Student: What are the two sequences?

Tutor: The target is pyroglutamyl-peptidase 1 from Oppiidae: MGDCGEDLPTIVVTGFGLFRNYKSNPSWDCVQRLRLKGVNLIVEEIPVAYDEVDKRVALIWSRYKPFLVIHCGVSCLAKCITLETRALRHHTLYDKPDIYGRLPDGTQTAATNQLNCYQSLEPNDSFDCIESGINLKEVCDRVNQHFHNGFIPMPAVLSSNAGRYLCEYIFCSSLMENKQRTAFIHVPEVGDNCFLEDIAISLEFTIQTIVNEVLDSNKQSSNDM

The starting design is a 63-residue minibinder: MTKEQKKKLIRAARLYRGLRDGGENPEIYQLAKDGFLSMARKYMPDNPPSFEEAEKLVKEALK

Predicted complex (target, then binder):
Amino acid sequence: MGDCGEDLPTIVVTGFGLFRNYKSNPSWDCVQRLRLKGVNLIVEEIPVAYDEVDKRVALIWSRYKPFLVIHCGVSCLAKCITLETRALRHHTLYDKPDIYGRLPDGTQTAATNQLNCYQSLEPNDSFDCIESGINLKEVCDRVNQHFHNGFIPMPAVLSSNAGRYLCEYIFCSSLMENKQRTAFIHVPEVGDNCFLEDIAISLEFTIQTIVNEVLDSNKQSSNDM
Amino acid sequence: MTKEQKKKLIRAARLYRGLRDGGENPEIYQLAKDGFLSMARKYMPDNPPSFEEAEKLVKEALK
């Protein structure tokens, strides 16, 4: 832990591939551009398919044994960098089919083509959720401090409703592996009020801030003993 | 003020309006307003504008 070894912590960051009628996905576009300091960074593009998420998450955790996993996705509801705090564990409430028309239980929907943006259902406080153990409030505060000082072009907010689609599904899958080392970030769509470069700059700073927060928190846990 | 600086101010003003008009938490869109003003003061240090003055200057430059 505090050894004099030269090994850097392995961080895996993912973005999603194409779905609906998108010609590009800003989550993957920004993730593949990441430059992080003090870490061994691995980036992966994840297909928008429940079976592929299951396979990829299992491989990510078993093969890379990462110190931290951060999943990124696009949301039509996000207006800035959005840090998701929890994911729903009840897969029967995931009712949006993937790019192959399948639900998480493998059920094939015969009549649906998911080519359009689909709005999240409102959260229910009685739902069984798993929460990230990362101090996302502190991350959000540090990001917004830099935004306020003009160093990055976009602020961050916290959210407790990740939308019950592939984004929430992958978040849940990795939280079940290690909730103390898993985060999810939604980014907005590119549009008239939101440019890819602004997303990329702000996402990179946010991810670096998560890395630093988790490393600092790990040191504090060791010292409390 | 350079052409690039004007573009950045326009983008910051649009972010603020998008957050405000989209019903975001007042603390967040107030942060966006303050970020815009910080940038405007940086680019116009001799006579820093108010938000309204800077937005007007940007609109006039885009005619």

Student: Where is the site?

Tutor: It spans the target's helical Asn144, Phe147, His148 and Asp198, strand residues Ala156 and Val157, and loop residues including Lys79, Gly150, Pro153, Pro155, Asp192, Asn193 and Phe195. The starting design has no reliable placement there. Every structure and binding outcome here is a prediction from modelling, not a measurement.

Student: What does Ser38→Asn do in the binder's second helix?

Tutor: It is predicted to stabilize the complex, and this variant becomes the parent sequence. The binder now has a defined pose, with Asn38 grazing the target's His148. The longer polar side chain may reach better, though so light a contact hardly explains the gain.

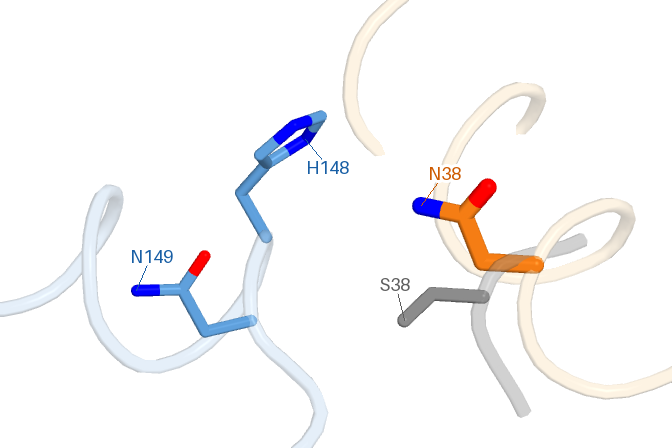
Ser38→Asn beside target His148 and Asn149, with the old side chain gray, the new one orange and target residues blue. Each close-up shows one of several predicted models, with close polar atoms joined by dashes; the text counts only contacts that most of the models share.

Student: How about Leu19→Phe, Glu24→Pro and Leu31→Ala together?

Tutor: They are predicted to destabilize the complex severely, leaving no dependable pose. In the parent sequence, first-helix Leu19 rests on the target's Lys79 and Cys80, loop residue Glu24 brushes Val157, and second-helix Leu31 lies against Asn144, Phe147 and His148. Alanine would offer less nonpolar surface, but no substitution can be singled out.

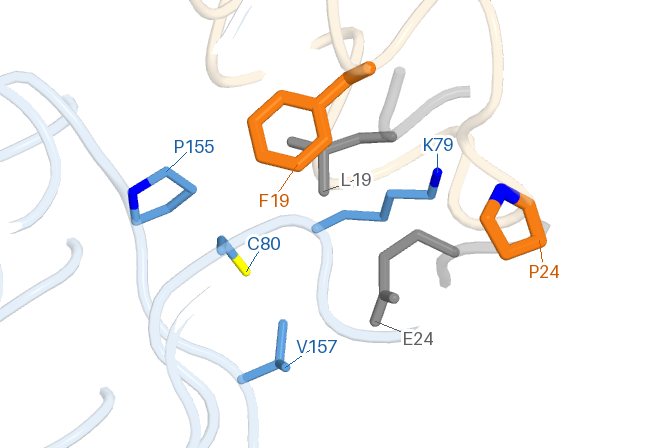
Leu19→Phe and Glu24→Pro with target Lys79, Cys80, Pro155 and Val157.

Student: And Arg11→Tyr, in the first helix?

Tutor: This variant is predicted to destabilize the complex greatly. Arg11 leans on the target's Phe195 and forms a salt bridge with Asp198. Tyrosine has no positive charge, which may be why the binder's placement becomes uncertain.

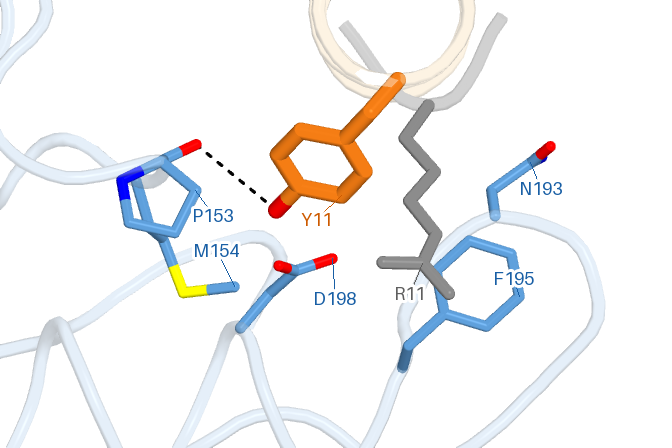
Arg11→Tyr near target Asn193, Phe195 and Asp198.

Student: What happens with Asp34→Tyr?

Tutor: The complex is predicted to be destabilized. Asp34, in the second helix, only skims the target's His148, whereas tyrosine packs against it. Closer contact is not automatically better, and the contacts leave this loss unexplained.

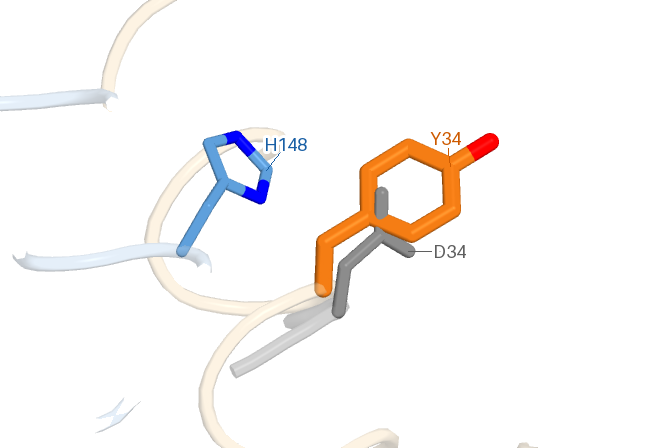
Asp34→Tyr beside target His148.

Student: What about Arg11→Ile?

Tutor: It is predicted to destabilize the complex. Ile11 meets the target's Asn193 and Phe195, and the binder's Lys7 also reaches Phe195, but the salt bridge is gone. The binder also loses Arg14's hydrogen bond to Asp192, Leu19's contact with Cys80 and Ala32's with Phe147. Nonpolar packing apparently cannot replace the charge pair.

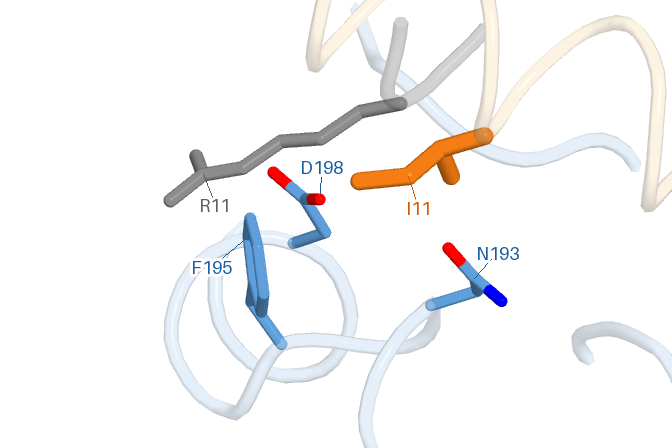
Arg11→Ile with target Asn193, Phe195 and Asp198.

Student: How does Leu15→Asp fare?

Tutor: A large destabilization is predicted, with no trustworthy pose. Leu15, in the first helix, sits on the target's Phe147 and Pro155. Burying a carboxylate against those nonpolar rings would probably cost it water without supplying a partner.

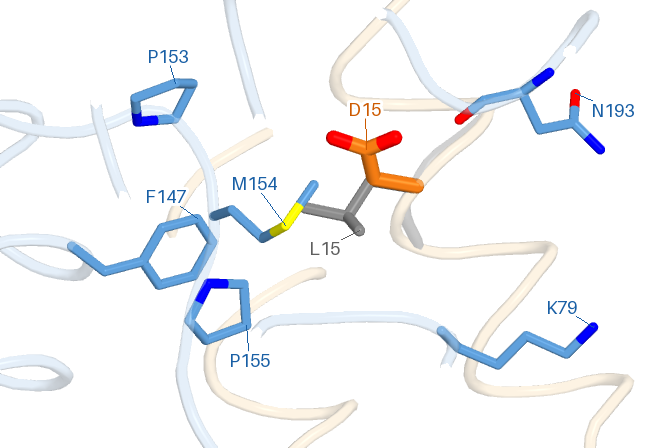
Leu15→Asp laid onto the parent sequence's pose, near target Phe147, Pro153 and Pro155.

Student: And its neighbour, with Arg14→Asn?

Tutor: That is predicted to destabilize the complex. Arg14 packs against the target's Asn193 and hydrogen-bonds to the backbone of Asp192. Asparagine keeps the packing but loses the bond, plausibly because it is too short. The binder's Leu19 also leaves Cys80.

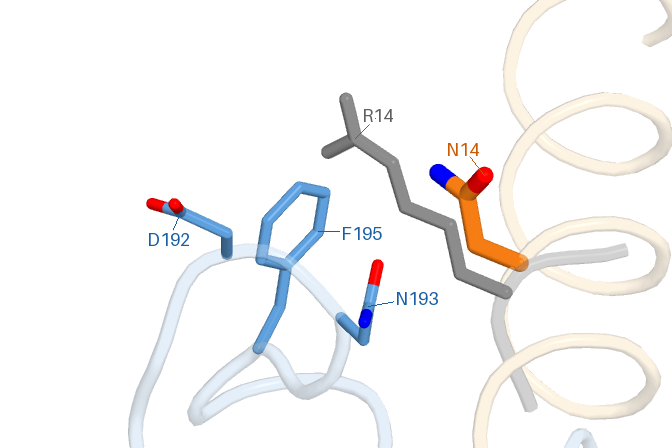
Arg14→Asn with target Asp192, Asn193 and Phe195.

Student: What does Arg11→Phe give?

Tutor: It is predicted to destabilize the complex, and the pose becomes doubtful. A ring might in principle replace arginine's packing on the target's Phe195, but it cannot form the salt bridge with Asp198.

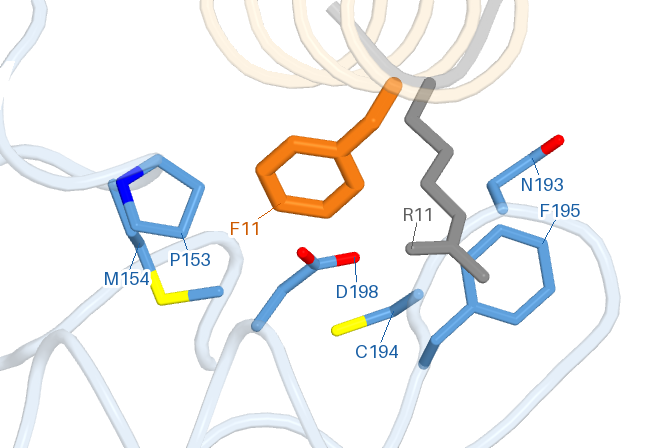
Arg11→Phe near target Pro153, Phe195 and Asp198.

Student: Suppose Arg11→Phe comes with Glu24→Asp and Leu31→Met?

Tutor: The trio is predicted to destabilize the complex, though a pose emerges. Phe11 lies against the target's Pro153 and Asp198 without a salt bridge, and the shorter Asp24 lets go of Val157. Met31 keeps Phe147 and His148 but loses Asn144, while the binder's Ile28 picks up Pro155. The missing charge may contribute, since Phe11 is also unfavorable alone.

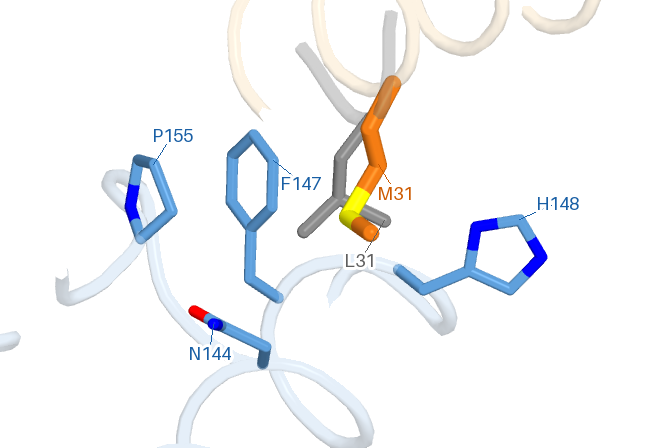
Leu31→Met with target Asn144, Phe147, His148 and Pro155.

Student: What about Leu31→Ser alone?

Tutor: The prediction is a sharply destabilized complex with no settled placement. Small, polar serine probably cannot fill the space that leucine occupies against the target's Asn144, Phe147 and His148.

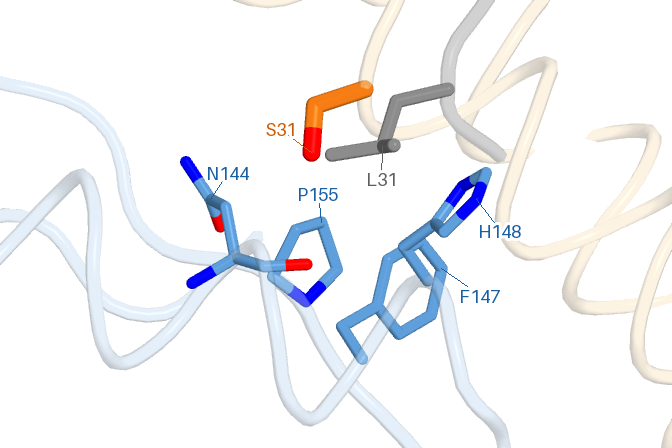
Leu31→Ser near target Asn144, Phe147, His148 and Pro155.

Student: How do Arg14→Tyr, Leu15→Glu and Glu24→Phe work together?

Tutor: They are predicted to destabilize the complex heavily, and no reliable pose remains. The variant replaces the arginine that bonds to the target's Asp192, the leucine on Phe147 and Pro155, and the glutamate near Val157. An acid at 15 echoes Leu15→Asp, but its share cannot be separated.

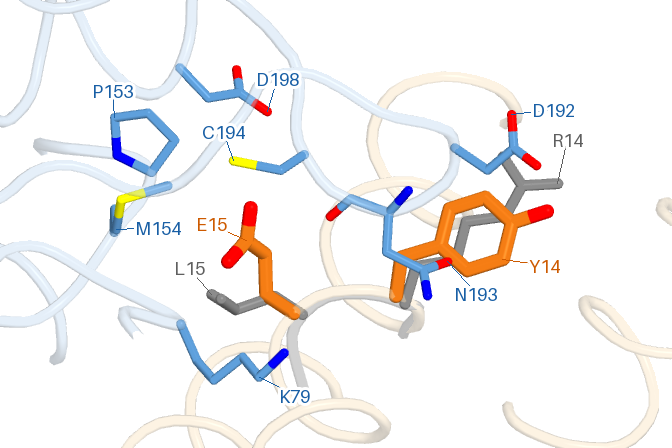
Leu15→Glu and Arg14→Tyr laid onto the parent sequence's pose, near target Pro153, Asp192 and Asn193.

Student: And Arg11→Leu, Leu15→Tyr and Leu19→Tyr?

Tutor: This set is predicted to destabilize the complex strongly, again without a credible pose. It removes the charge facing the target's Asp198 and puts bulky rings where leucines meet Phe147, Pro155, Lys79 and Cys80. Lost charge, crowding or both could be responsible.

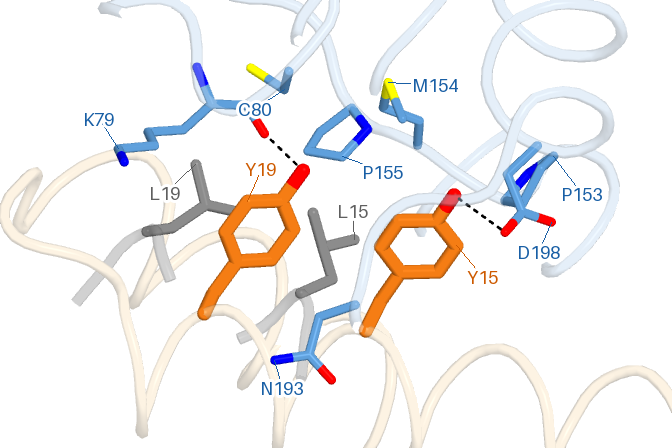
Leu15→Tyr and Leu19→Tyr near target Lys79, Cys80, Pro153 and Pro155.

Student: What does Gly35→His do in the second helix?

Tutor: It is predicted to stabilize the complex greatly, and becomes part of the parent sequence. Glycine makes no lasting contact, whereas histidine packs against the target's Phe147 and hydrogen-bonds to its backbone. A ring with polar nitrogens seems well suited to doing both. Replacing flexible glycine may also steady the helix.

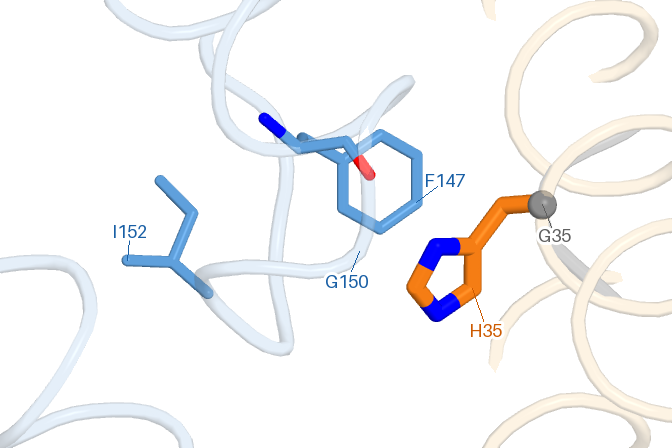
Gly35→His with target Phe147, Gly150 and Ile152.

Student: What about Ala13→Leu, Met39→Leu and Phe51→Tyr?

Tutor: Together they are predicted to stabilize the complex, so all three join the parent sequence. Positions 13 and 51, in the first and third helices, have no steady target contact before or after. Second-helix Leu39 gains a faint touch on the target's Gly150, and the binder's Asn38 now hydrogen-bonds to the backbone of His148. A subtle repositioning may help, but no single substitution earns the credit.

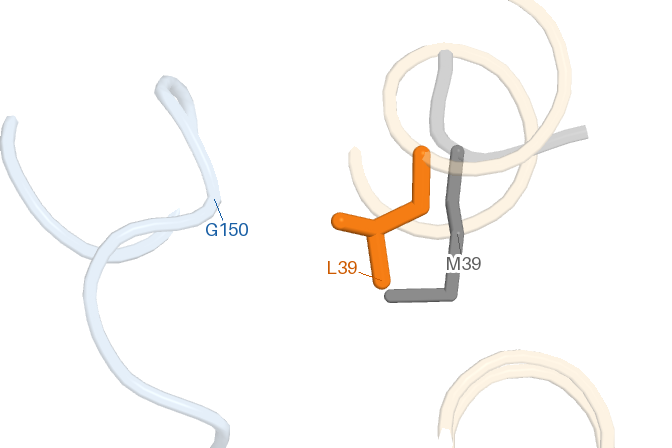
Met39→Leu beside target Gly150.

Student: How about Arg20→Tyr, Gly22→Ala and His35→Tyr?

Tutor: Destabilization of the complex is predicted. In the first helix, position 20 stays clear of the target, while Ala22 presses on the target's Lys79, which glycine only grazes. Tyr35 packs on Phe147 and Gly150 but lacks histidine's hydrogen bond. The binder's Leu15 and Glu24 gain packing on Pro155 and Val157, yet Ala32 leaves Phe147 and Asn38 loses its bond to His148. The lost bonds may outweigh the added packing, though the substitutions are not separated.

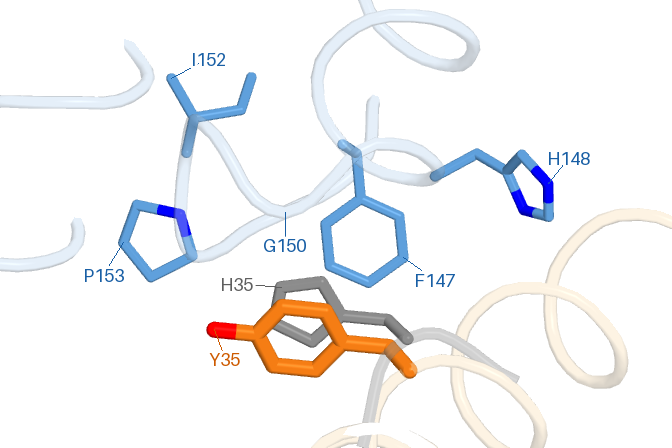
His35→Tyr with target Phe147, His148 and Gly150.

Student: And Leu31→Phe?

Tutor: It is predicted to destabilize the complex substantially. Phenylalanine retains the target's Asn144 and Phe147 but loses His148, and the binder's Asn38 loses its hydrogen bond there too. The larger, rigid ring may shift the helix. Together with serine's result, this suggests that both size and nonpolar character matter here.

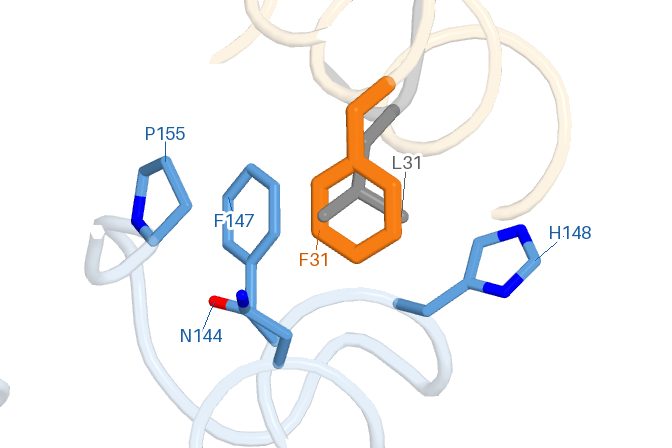
Leu31→Phe with target Asn144, Phe147, His148 and Pro155.

Student: Which design comes out best overall?

Tutor: The one carrying Ala13→Leu, Gly35→His, Ser38→Asn, Met39→Leu and Phe51→Tyr. It is predicted to form a far more stable complex than the starting design, with a confidently modelled interface.

Its sequence is: MTKEQKKKLIRALRLYRGLRDGGENPEIYQLAKDHFLNLARKYMPDNPPSYEEAEKLVKEALK

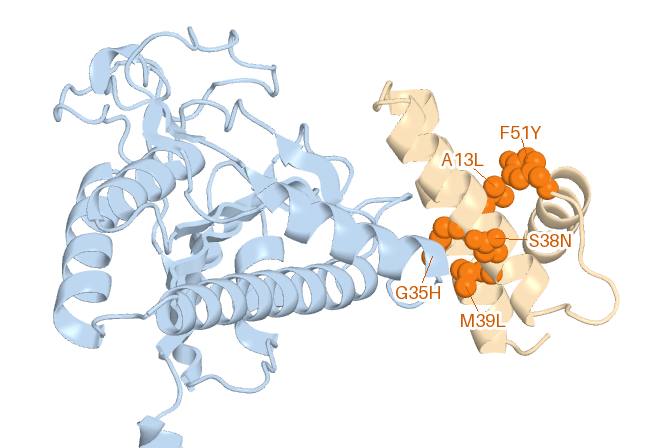
The final complex, with the target pale blue, the binder pale orange and side chains that differ from the start as orange spheres.

Student: So what does this target want from a binder?

Tutor: The predictions favor close packing around the target's Phe147, supplied by the binder's Leu15, Leu31, Ala32 and His35. Beside it, they favor side chains that hydrogen-bond to the target's backbone: His35 to Phe147 and Asn38 to His148.

They also favor a long, positive side chain at binder position 11, where arginine both lies on the target's Phe195 and pairs with Asp198. Arginine is preferred at 14 too, against Asn193, although its bond to Asp192 is absent from the final model. The binder's Leu19 on Lys79 and Ile28 on Val157 extend the interface, but neither is varied alone.

The predictions argue against uncharged replacements at 11, acids at 15, tyrosine at 34, and either a small polar residue or a bulky ring at 31. Extra packing is a poor trade in these models when it comes with the loss of a salt bridge or backbone hydrogen bond.